# Interface variants of a minibinder against Ignicoccus hospitalis cytidylate kinase

The target is cytidylate kinase from Ignicoccus hospitalis, an enzyme that phosphorylates cytidine monophosphate. The site is a mostly helical surface with adjoining loops, where aliphatic and aromatic side chains lie among charged ones.

Target sequence: MTVVVISGPPGSGKSTVAKKLASELGLRFVSAGSVFRKLAEEIGVSLLELNEMALKDPEIDLRIDRMVLEEARRGNVVIEAHLGGWVAAPYADVNVYLTAPLEERAKRIARRDGISYEEALEEILSREEVQWIRFRKLYGFDVASLEIFDLVVNTALMGPEAVVETIKRMLL

Starting minibinder, 69 residues: SIEEILAGLSPEELREIAEILLERQGGSDPAISVFSRLVLRILERYPGDADYREVAIRYLAKAIRRAAQ

Backbone model:
């Protein structure tokens, strides 16, 4: 049973790497974002509303974490997450963090979503600020701590193919 | 497995192991420090939750394996 967890901030390339890895190894692909969207749909709220609810109601976080844990327990999966991957990380055969400089991440998001650089930057800072504040206050733990990851990559310096190949070698 | 052994322990026993690892090796091994602190925080924040207890056990197992290297 193979479990890979790939974490990282928006624009780090984590979705590209996770999907490619899952495809090449014949593994399932699950994103924490898709789990979050599924929950929002189930309870009839927007993603923004669900995120705001999660700041006030810890049951939302518990439900998301349990959904992610169930996927990790099933195995043969690549789980892609921003900060919420910490619950699945101890199930991982390889636990990966992908990052890139803020400017590079904003440029990637601007191109991907067809928005201005300034809009992409504001979106990144807004999302990261909320997520970091929530997790840091609850756990006193910086999820960007290198110590929990087996592999940390600056994707401005290493493309998705090379990252995937590195992960495959670590699984062997 | 280490995880199976740990699963048979009380929360107090799990906490004691994490505290010992943190005290003995946390200052010299940052990974043991991080794993042990995560265990303690999970057990404090989610007392009695079976899913989070399993997460804590797996982080504790990682700390133990690292300490044995």
């Amino acid at each position: 049973m193979t479990v890979v967890v790939i974490s990282g901030p928006p624009g780090s390339g984590k979705s590209t790497v996770a999907k490619k890895l899952a495809s090449e190894l014949g593994l399932r692909f699950v994103s924490a974002g898709s789990v979050f969207r599924k929950l929002a749909e189930e309870i009839g709220v927007s993603l923004l509303e669900l995120n705001e609810m999660a700041l006030k109601d810890p049951e939302i976080d518990l439900r998301i974490d349990r959904m992610v844990l169930e996927e990790a327990r099933r195995g043969n999966v690549v789980i892609e997450a921003h900060l919420g991957g910490w619950v699945a990380a101890p199930y991982a055969d390889v636990n990966v963090y992908l990052t890139a400089p803020l400017e590079e991440r904003a440029k990637r998001i601007a191109r991907r979503d067809g928005i201005s650089y300034e809009e992409a930057l504001e979106e990144i800072l807004s999302r990261e600020e909320v997520q970091w504040i929530r997790f840091r206050k609850l756990y006193g733990f910086d999820v960007a701590s290198l110590e929990i990851f087996d592999l940390v990559v600056n994707t401005a310096l290493m493309g998705p193919e090379a990252v995937v190949e590195t992960i495959k070698r670590m699984l062997l | 497995s280490i995880e199976e052994i740990l699963a048979g322990l009380s929360p107090e026993e799990l906490r004691e192991i994490a505290e010992i690892l943190l005290e003995r090796q946390g200052g010299s091994d940052p990974a043991i420090s991080v794993f042990s602190r995560l265990v303690l925080r999970i057990l404090e924040r989610y007392p009695g939750d079976a899913d989070y207890r399993e997460v804590a056990i797996r982080y504790l197992a990682k700390a133990i394996r690292r300490a044995a290297q």

The binder faces this site with helix 3, helix 4 and the loop between them. Helix 3 lies along target Leu138, Tyr139, Phe141, Glu147 and Ile148. The loop and helix 4 reach target Leu62, Arg66, Leu69, Arg73, Trp86, Pro90 and Tyr91.

All structures and binding effects described here are computed, and none has been measured. Each variant carries one or two swaps in the binder and is compared with the incumbent, the best design so far.

## Glu54Asp and Arg58Gln

The variant combining Glu54Asp and Arg58Gln, both in helix 4, is a poorer predicted binder than the start. Asp54 keeps the salt bridge to target Arg73 and the hydrogen bond to target Tyr91, but the shorter side chain no longer rests against that tyrosine. Gln58 meets target Pro90 and Tyr91 as the arginine does. Lost packing at position 54 is a plausible cause, although the swaps are not separated here.

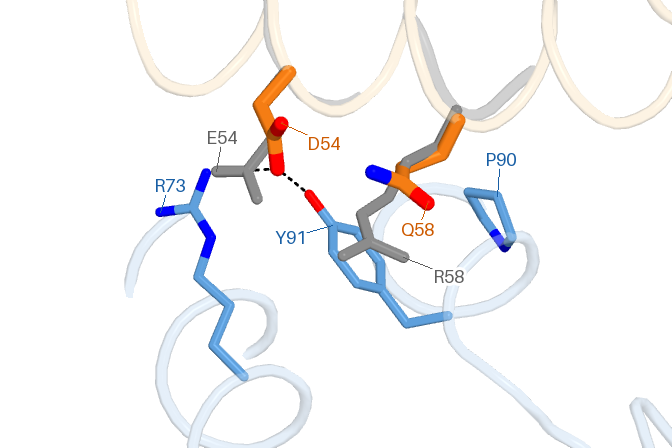
Glu54Asp and Arg58Gln, with old side chains in gray, new ones in orange, and target Arg73, Pro90 and Tyr91 in blue. Dashes in these pictures mark polar contacts in a single prediction; some don't hold up in repeat predictions, and the text doesn't count them.

## Leu38Asn and Tyr46Phe

Together, Leu38Asn in helix 3 and Tyr46Phe in the loop are expected to enhance affinity, and this variant becomes the incumbent. Phe46 retains the tyrosine's contacts with target Leu62 and Tyr139, suggesting that this largely nonpolar patch has no need of the hydroxyl. Whereas Leu38 sits against target Phe141, Asn38 only grazes target Phe141, Val143 and Ile148. Binder Arg41 also loses its hydrogen bond to the backbone of target Tyr139. These contacts do not explain the gain, and neither swap can be credited alone.

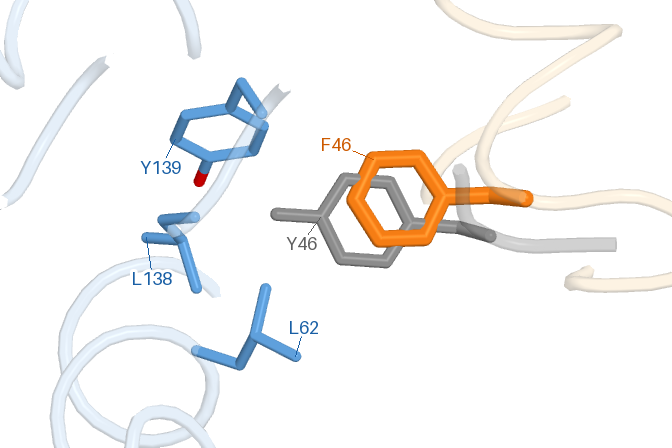
Tyr46Phe beside target Leu62, Leu138 and Tyr139.

## Tyr52Gln

Tyr52Gln, in helix 4, ranks lower than the incumbent. Binder Tyr52, which in the starting model hydrogen-bonds to target Asp65, lies in the incumbent against target Leu62, Arg66 and Tyr139 and hydrogen-bonds to the last. Gln52 merely brushes that leucine and tyrosine. Among other shifts, binder Ile42 and Tyr59 lose their packing against target Trp86. A flexible amide probably cannot fill the space that the ring occupies.

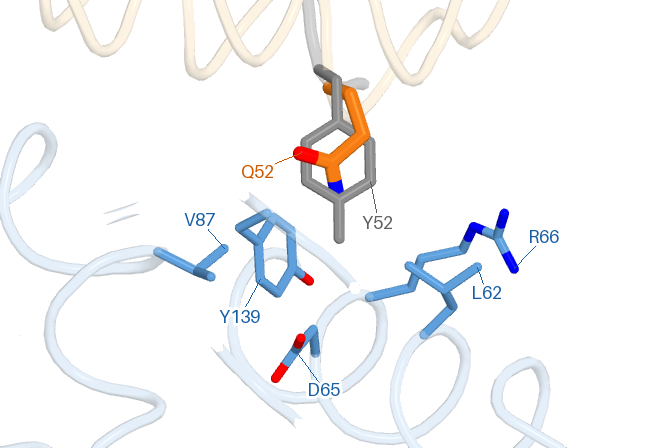
Tyr52Gln among target Leu62, Asp65, Arg66, Val87 and Tyr139.

## Tyr52Asn and Glu54Tyr

With Tyr52Asn and Glu54Tyr in helix 4, the design is predicted to bind far worse. It cannot be placed reliably on the target, so its new contacts are unknown. The swaps remove both the ring next to target Leu62 and Tyr139 and the negative charge paired with target Arg73, and either loss could contribute.

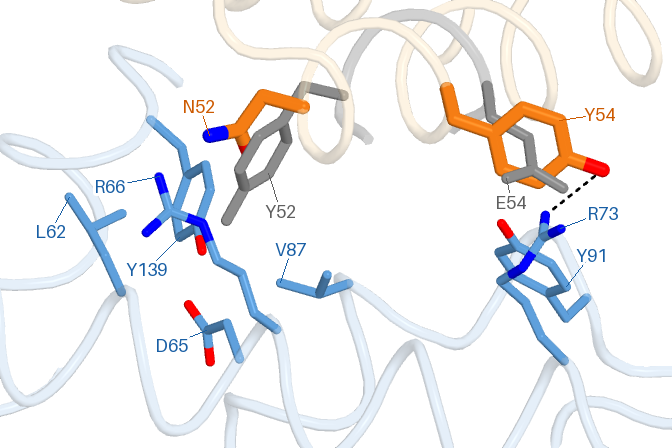
Tyr52Asn and Glu54Tyr with target residues including Leu62, Arg66, Arg73, Tyr91 and Tyr139.

## Tyr52Phe and Arg58Gln

Pairing Tyr52Phe with Arg58Gln leaves predicted binding about the same, and the incumbent stays. Phe52 gives up the hydrogen bond to target Tyr139 but still nestles against target Leu62, Arg66 and Tyr139. Gln58 preserves contact with target Pro90 and Tyr91, although binder Glu54 loses its hydrogen bond to the latter. Unless the swaps offset each other, the ring at position 52 matters more than its hydroxyl. The apparent tolerance of Gln58 also points toward Glu54Asp as the costlier swap in the first variant.

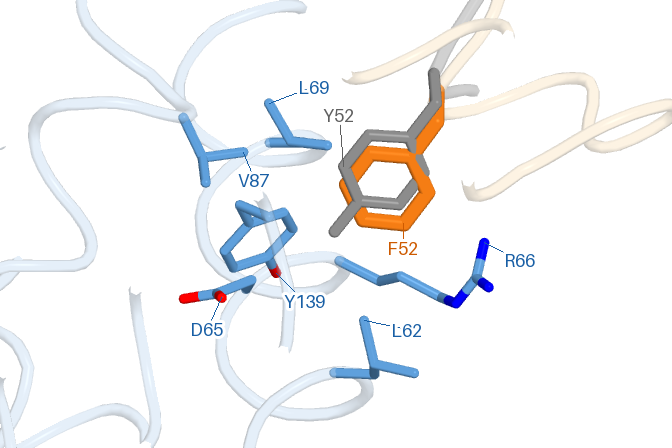
Tyr52Phe with target residues including Leu62, Arg66, Leu69 and Tyr139.

## Tyr59Ile

The helix 4 swap Tyr59Ile is expected to hurt binding. Binder Tyr59 contacts target Trp86 and Pro90 and hydrogen-bonds to the tryptophan's backbone, whereas Ile59 reaches only the proline. Binder Asp51 also comes close to the like charge of target Glu70. Isoleucine is shorter and has no hydroxyl, so the lost link to target Trp86 is a likely reason for the decline.

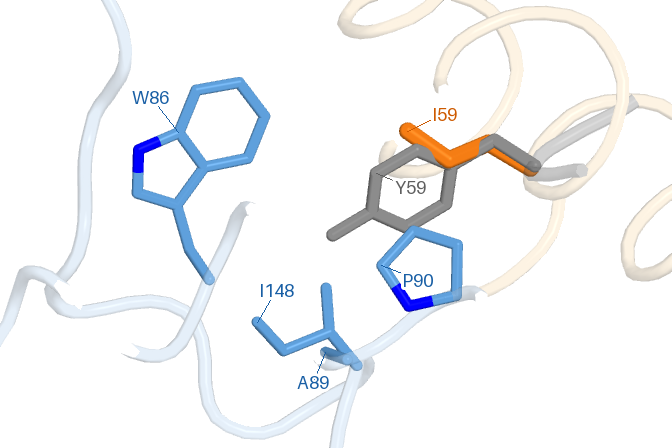
Tyr59Ile near target Trp86, Ala89, Pro90 and Ile148.

## Arg41Leu

Arg41Leu, in helix 3, ranks about level with the incumbent and is not carried forward. Both side chains lean on target Phe141, and the added contacts elsewhere, such as binder Val55 with target Tyr91, bring no evident benefit. In this background, the arginine's hydrocarbon stem may be more relevant than its charge.

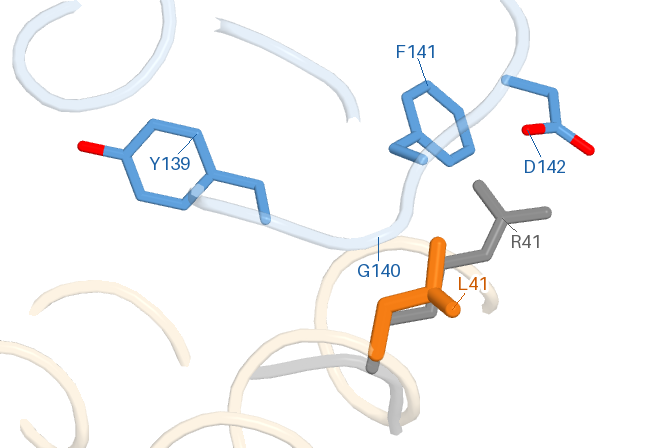
Arg41Leu alongside target Tyr139, Gly140, Phe141 and Asp142.

## Arg41Ala and Arg58His

Combining Arg41Ala with Arg58His is expected to reduce affinity. Ala41 touches target Gly140 instead of Phe141, while His58 remains against target Pro90 and Tyr91. Binder Arg45 loses its hydrogen bond to the backbone of target Leu138, and binder Tyr52 loses contact with target Leu62. Alanine may be too small to do what arginine and leucine do, but the histidine could share responsibility.

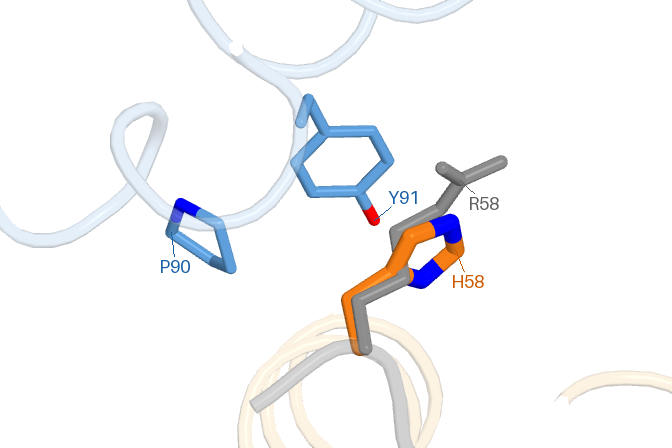
Arg58His next to target Pro90 and Tyr91.

## Asp49Glu and Arg58Tyr

Asp49Glu in the loop and Arg58Tyr in helix 4 give a much poorer predicted binder, with no trustworthy model of the complex. In the incumbent, Asp49 forms a salt bridge with target Arg66, and Arg58 lies over target Pro90 and Tyr91. The longer glutamate might misplace its charge, or the rigid tyrosine might fit badly, but the two possibilities cannot be distinguished.

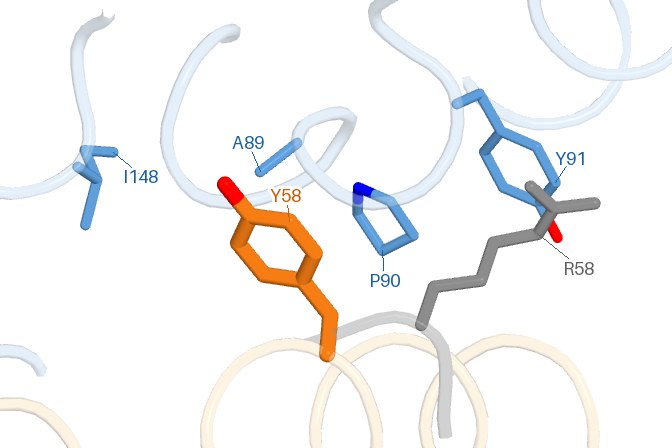
Arg58Tyr with target Ala89, Pro90, Tyr91 and Ile148.

## Arg45Glu and Lys62Phe

The variant carrying Arg45Glu in helix 3 and Lys62Phe in helix 4 ranks far lower, and its position on the target is uncertain. The incumbent's Arg45 hydrogen-bonds to the backbone of target Leu138 and rests on target Tyr139, while its Lys62 touches target Pro90. Glutamate cannot replace arginine as a donor to backbone carbonyls. That offers one explanation, though the bulky Phe62 may also be at fault.

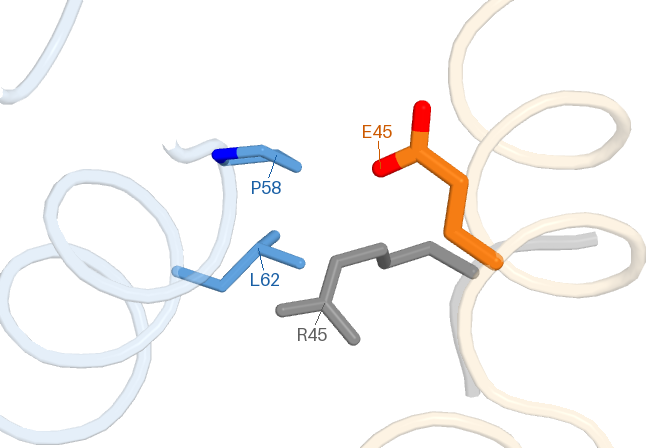
Arg45Glu, with the old binder laid onto the new pose and target Pro58 and Leu62 drawn.

## Phe35Tyr and Asp51Trp

Phe35Tyr in helix 3 and Asp51Trp in helix 4 are expected to help slightly, and both pass into the new incumbent. Tyr35 keeps the phenylalanine's contact with target Ile148. Position 51 trades salt bridges with target Arg66 and Arg73 for broad packing across target Arg66, Leu69, Glu70 and Arg73. Long charged side chains have hydrocarbon stems that an indole can cover, which may compensate for the lost charge pairs. Helix 3 also rearranges its hydrogen bonds to the target backbone, and the small gain cannot be assigned to either swap.

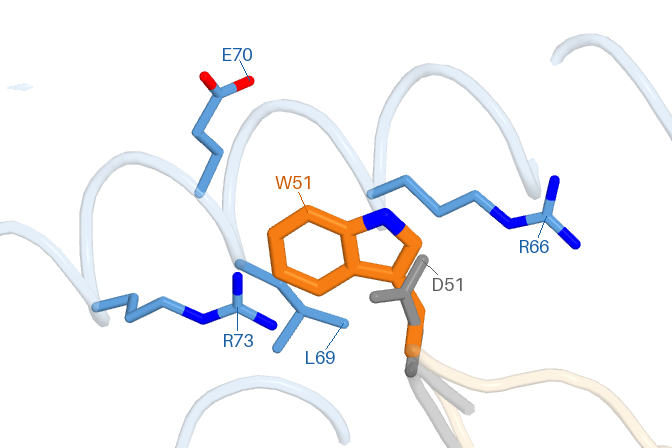
Asp51Trp with target Arg66, Leu69, Glu70 and Arg73.

## Tyr35Met

Tyr35Met yields a better predicted binder, which takes over as the incumbent. Met35 makes only glancing contact with target Ile148, against which the tyrosine sits. Binder Ala31 replaces binder Val34 against target Glu147, and binder Arg45 regains its hydrogen bond to the backbone of target Leu138. The methionine's own contacts do not account for the gain, but a flexible side chain may let helix 3 settle more favorably.

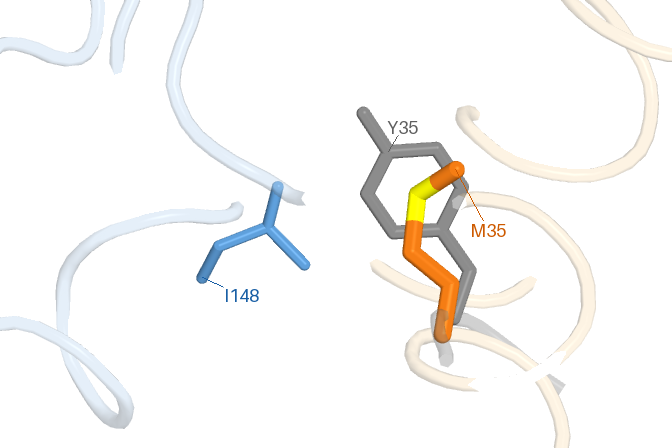
Tyr35Met beside target Ile148.

## Asn38Arg and Arg58His

With Asn38Arg and Arg58His, the binder is predicted to bind much worse, and no dependable bound arrangement emerges. In the incumbent, Asn38 lies against target Phe141, where a long, charged arginine may be hard to accommodate. His58, which replaces the arginine over target Pro90 and Tyr91, also appears in an earlier lower-ranking variant and may contribute here.

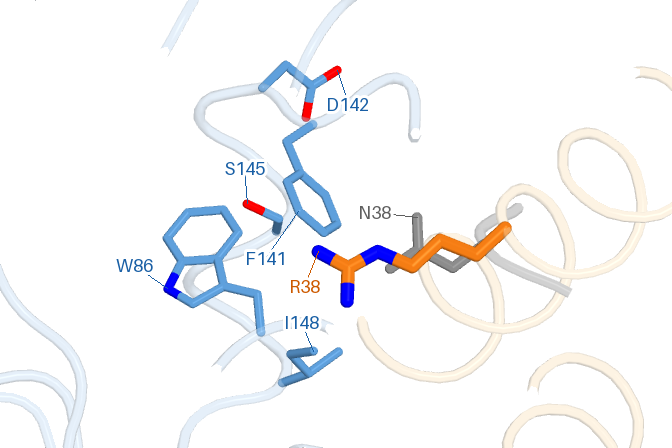
Asn38Arg among target Trp86, Phe141, Asp142, Ser145 and Ile148.

## Asp49Trp and Trp51Tyr

Asp49Trp together with Trp51Tyr is expected to reduce affinity greatly. Trp49 forfeits the salt bridge to target Arg66 and finds no stable partner. Tyr51 contacts target Glu59, Leu62 and Arg66, hydrogen-bonding to the glutamate, but lacks the tryptophan's contacts with target Leu69, Glu70 and Arg73. Binder Arg45 also loses its hydrogen bonds to the backbone of target Lys137 and Leu138. The pair appears to shift the interface and is not kept.

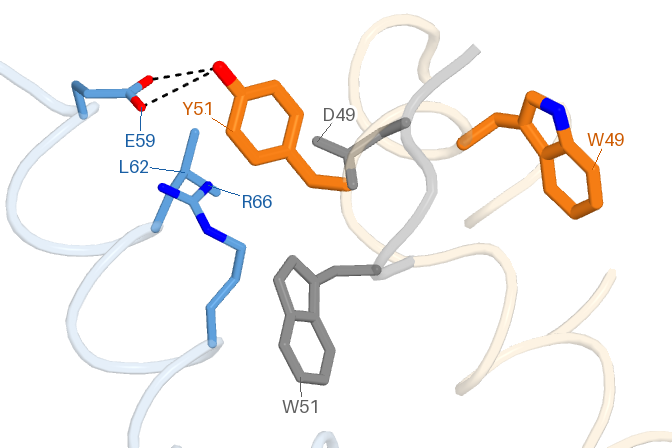
Trp51Tyr and Asp49Trp, with the old binder laid onto the new pose and target Glu59, Leu62 and Arg66 drawn.

## The design with Phe35Met, Leu38Asn, Tyr46Phe and Asp51Trp

The best design overall is the Tyr35Met variant, which differs from the start by Phe35Met, Leu38Asn, Tyr46Phe and Asp51Trp. It ranks far higher than the start, and its interface is predicted with confidence.

Final sequence: SIEEILAGLSPEELREIAEILLERQGGSDPAISVMSRNVLRILERFPGDAWYREVAIRYLAKAIRRAAQ

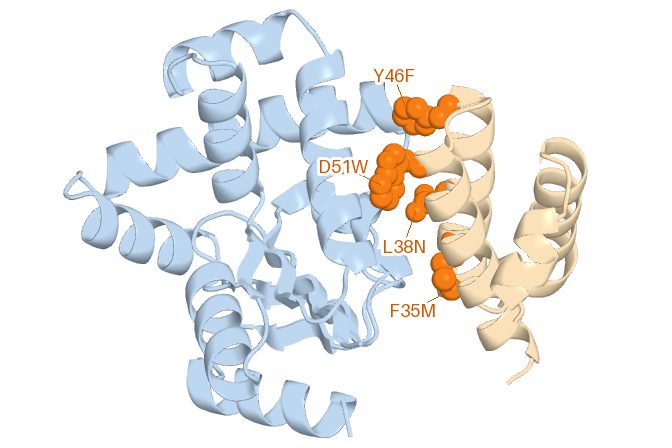
The whole final complex, with the target in pale blue, the binder in pale orange and side chains that differ from the start as orange spheres.

## What the predictions favor

Around target Leu62 and Tyr139, the predictions favor aromatic rings at binder positions 46 and 52, and neither appears to need a hydroxyl. Along helix 4 they favor Tyr59 reaching the backbone of target Trp86, and Glu54 spanning target Arg73 and Tyr91. The best design also has Arg45 bonding to the backbone of target Lys137 through Tyr139, Asp49 paired with target Arg66, and Trp51 covering target Leu69 and its charged neighbors. The evidence for positions 45, 46, 49, 51 and 54 comes only from paired swaps.

On binder helix 3, methionine is preferred to tyrosine at position 35. Beside target Phe141, asparagine is accommodated at 38, and arginine or leucine at 41.

The predictions argue most directly against glutamine at binder position 52 and isoleucine at 59. The paired swaps add caution about shortening or neutralizing Glu54, reversing the charge of Arg45, replacing Asp49, or introducing arginine at 38, alanine at 41, tyrosine at 51, or a ring at 58 or 62.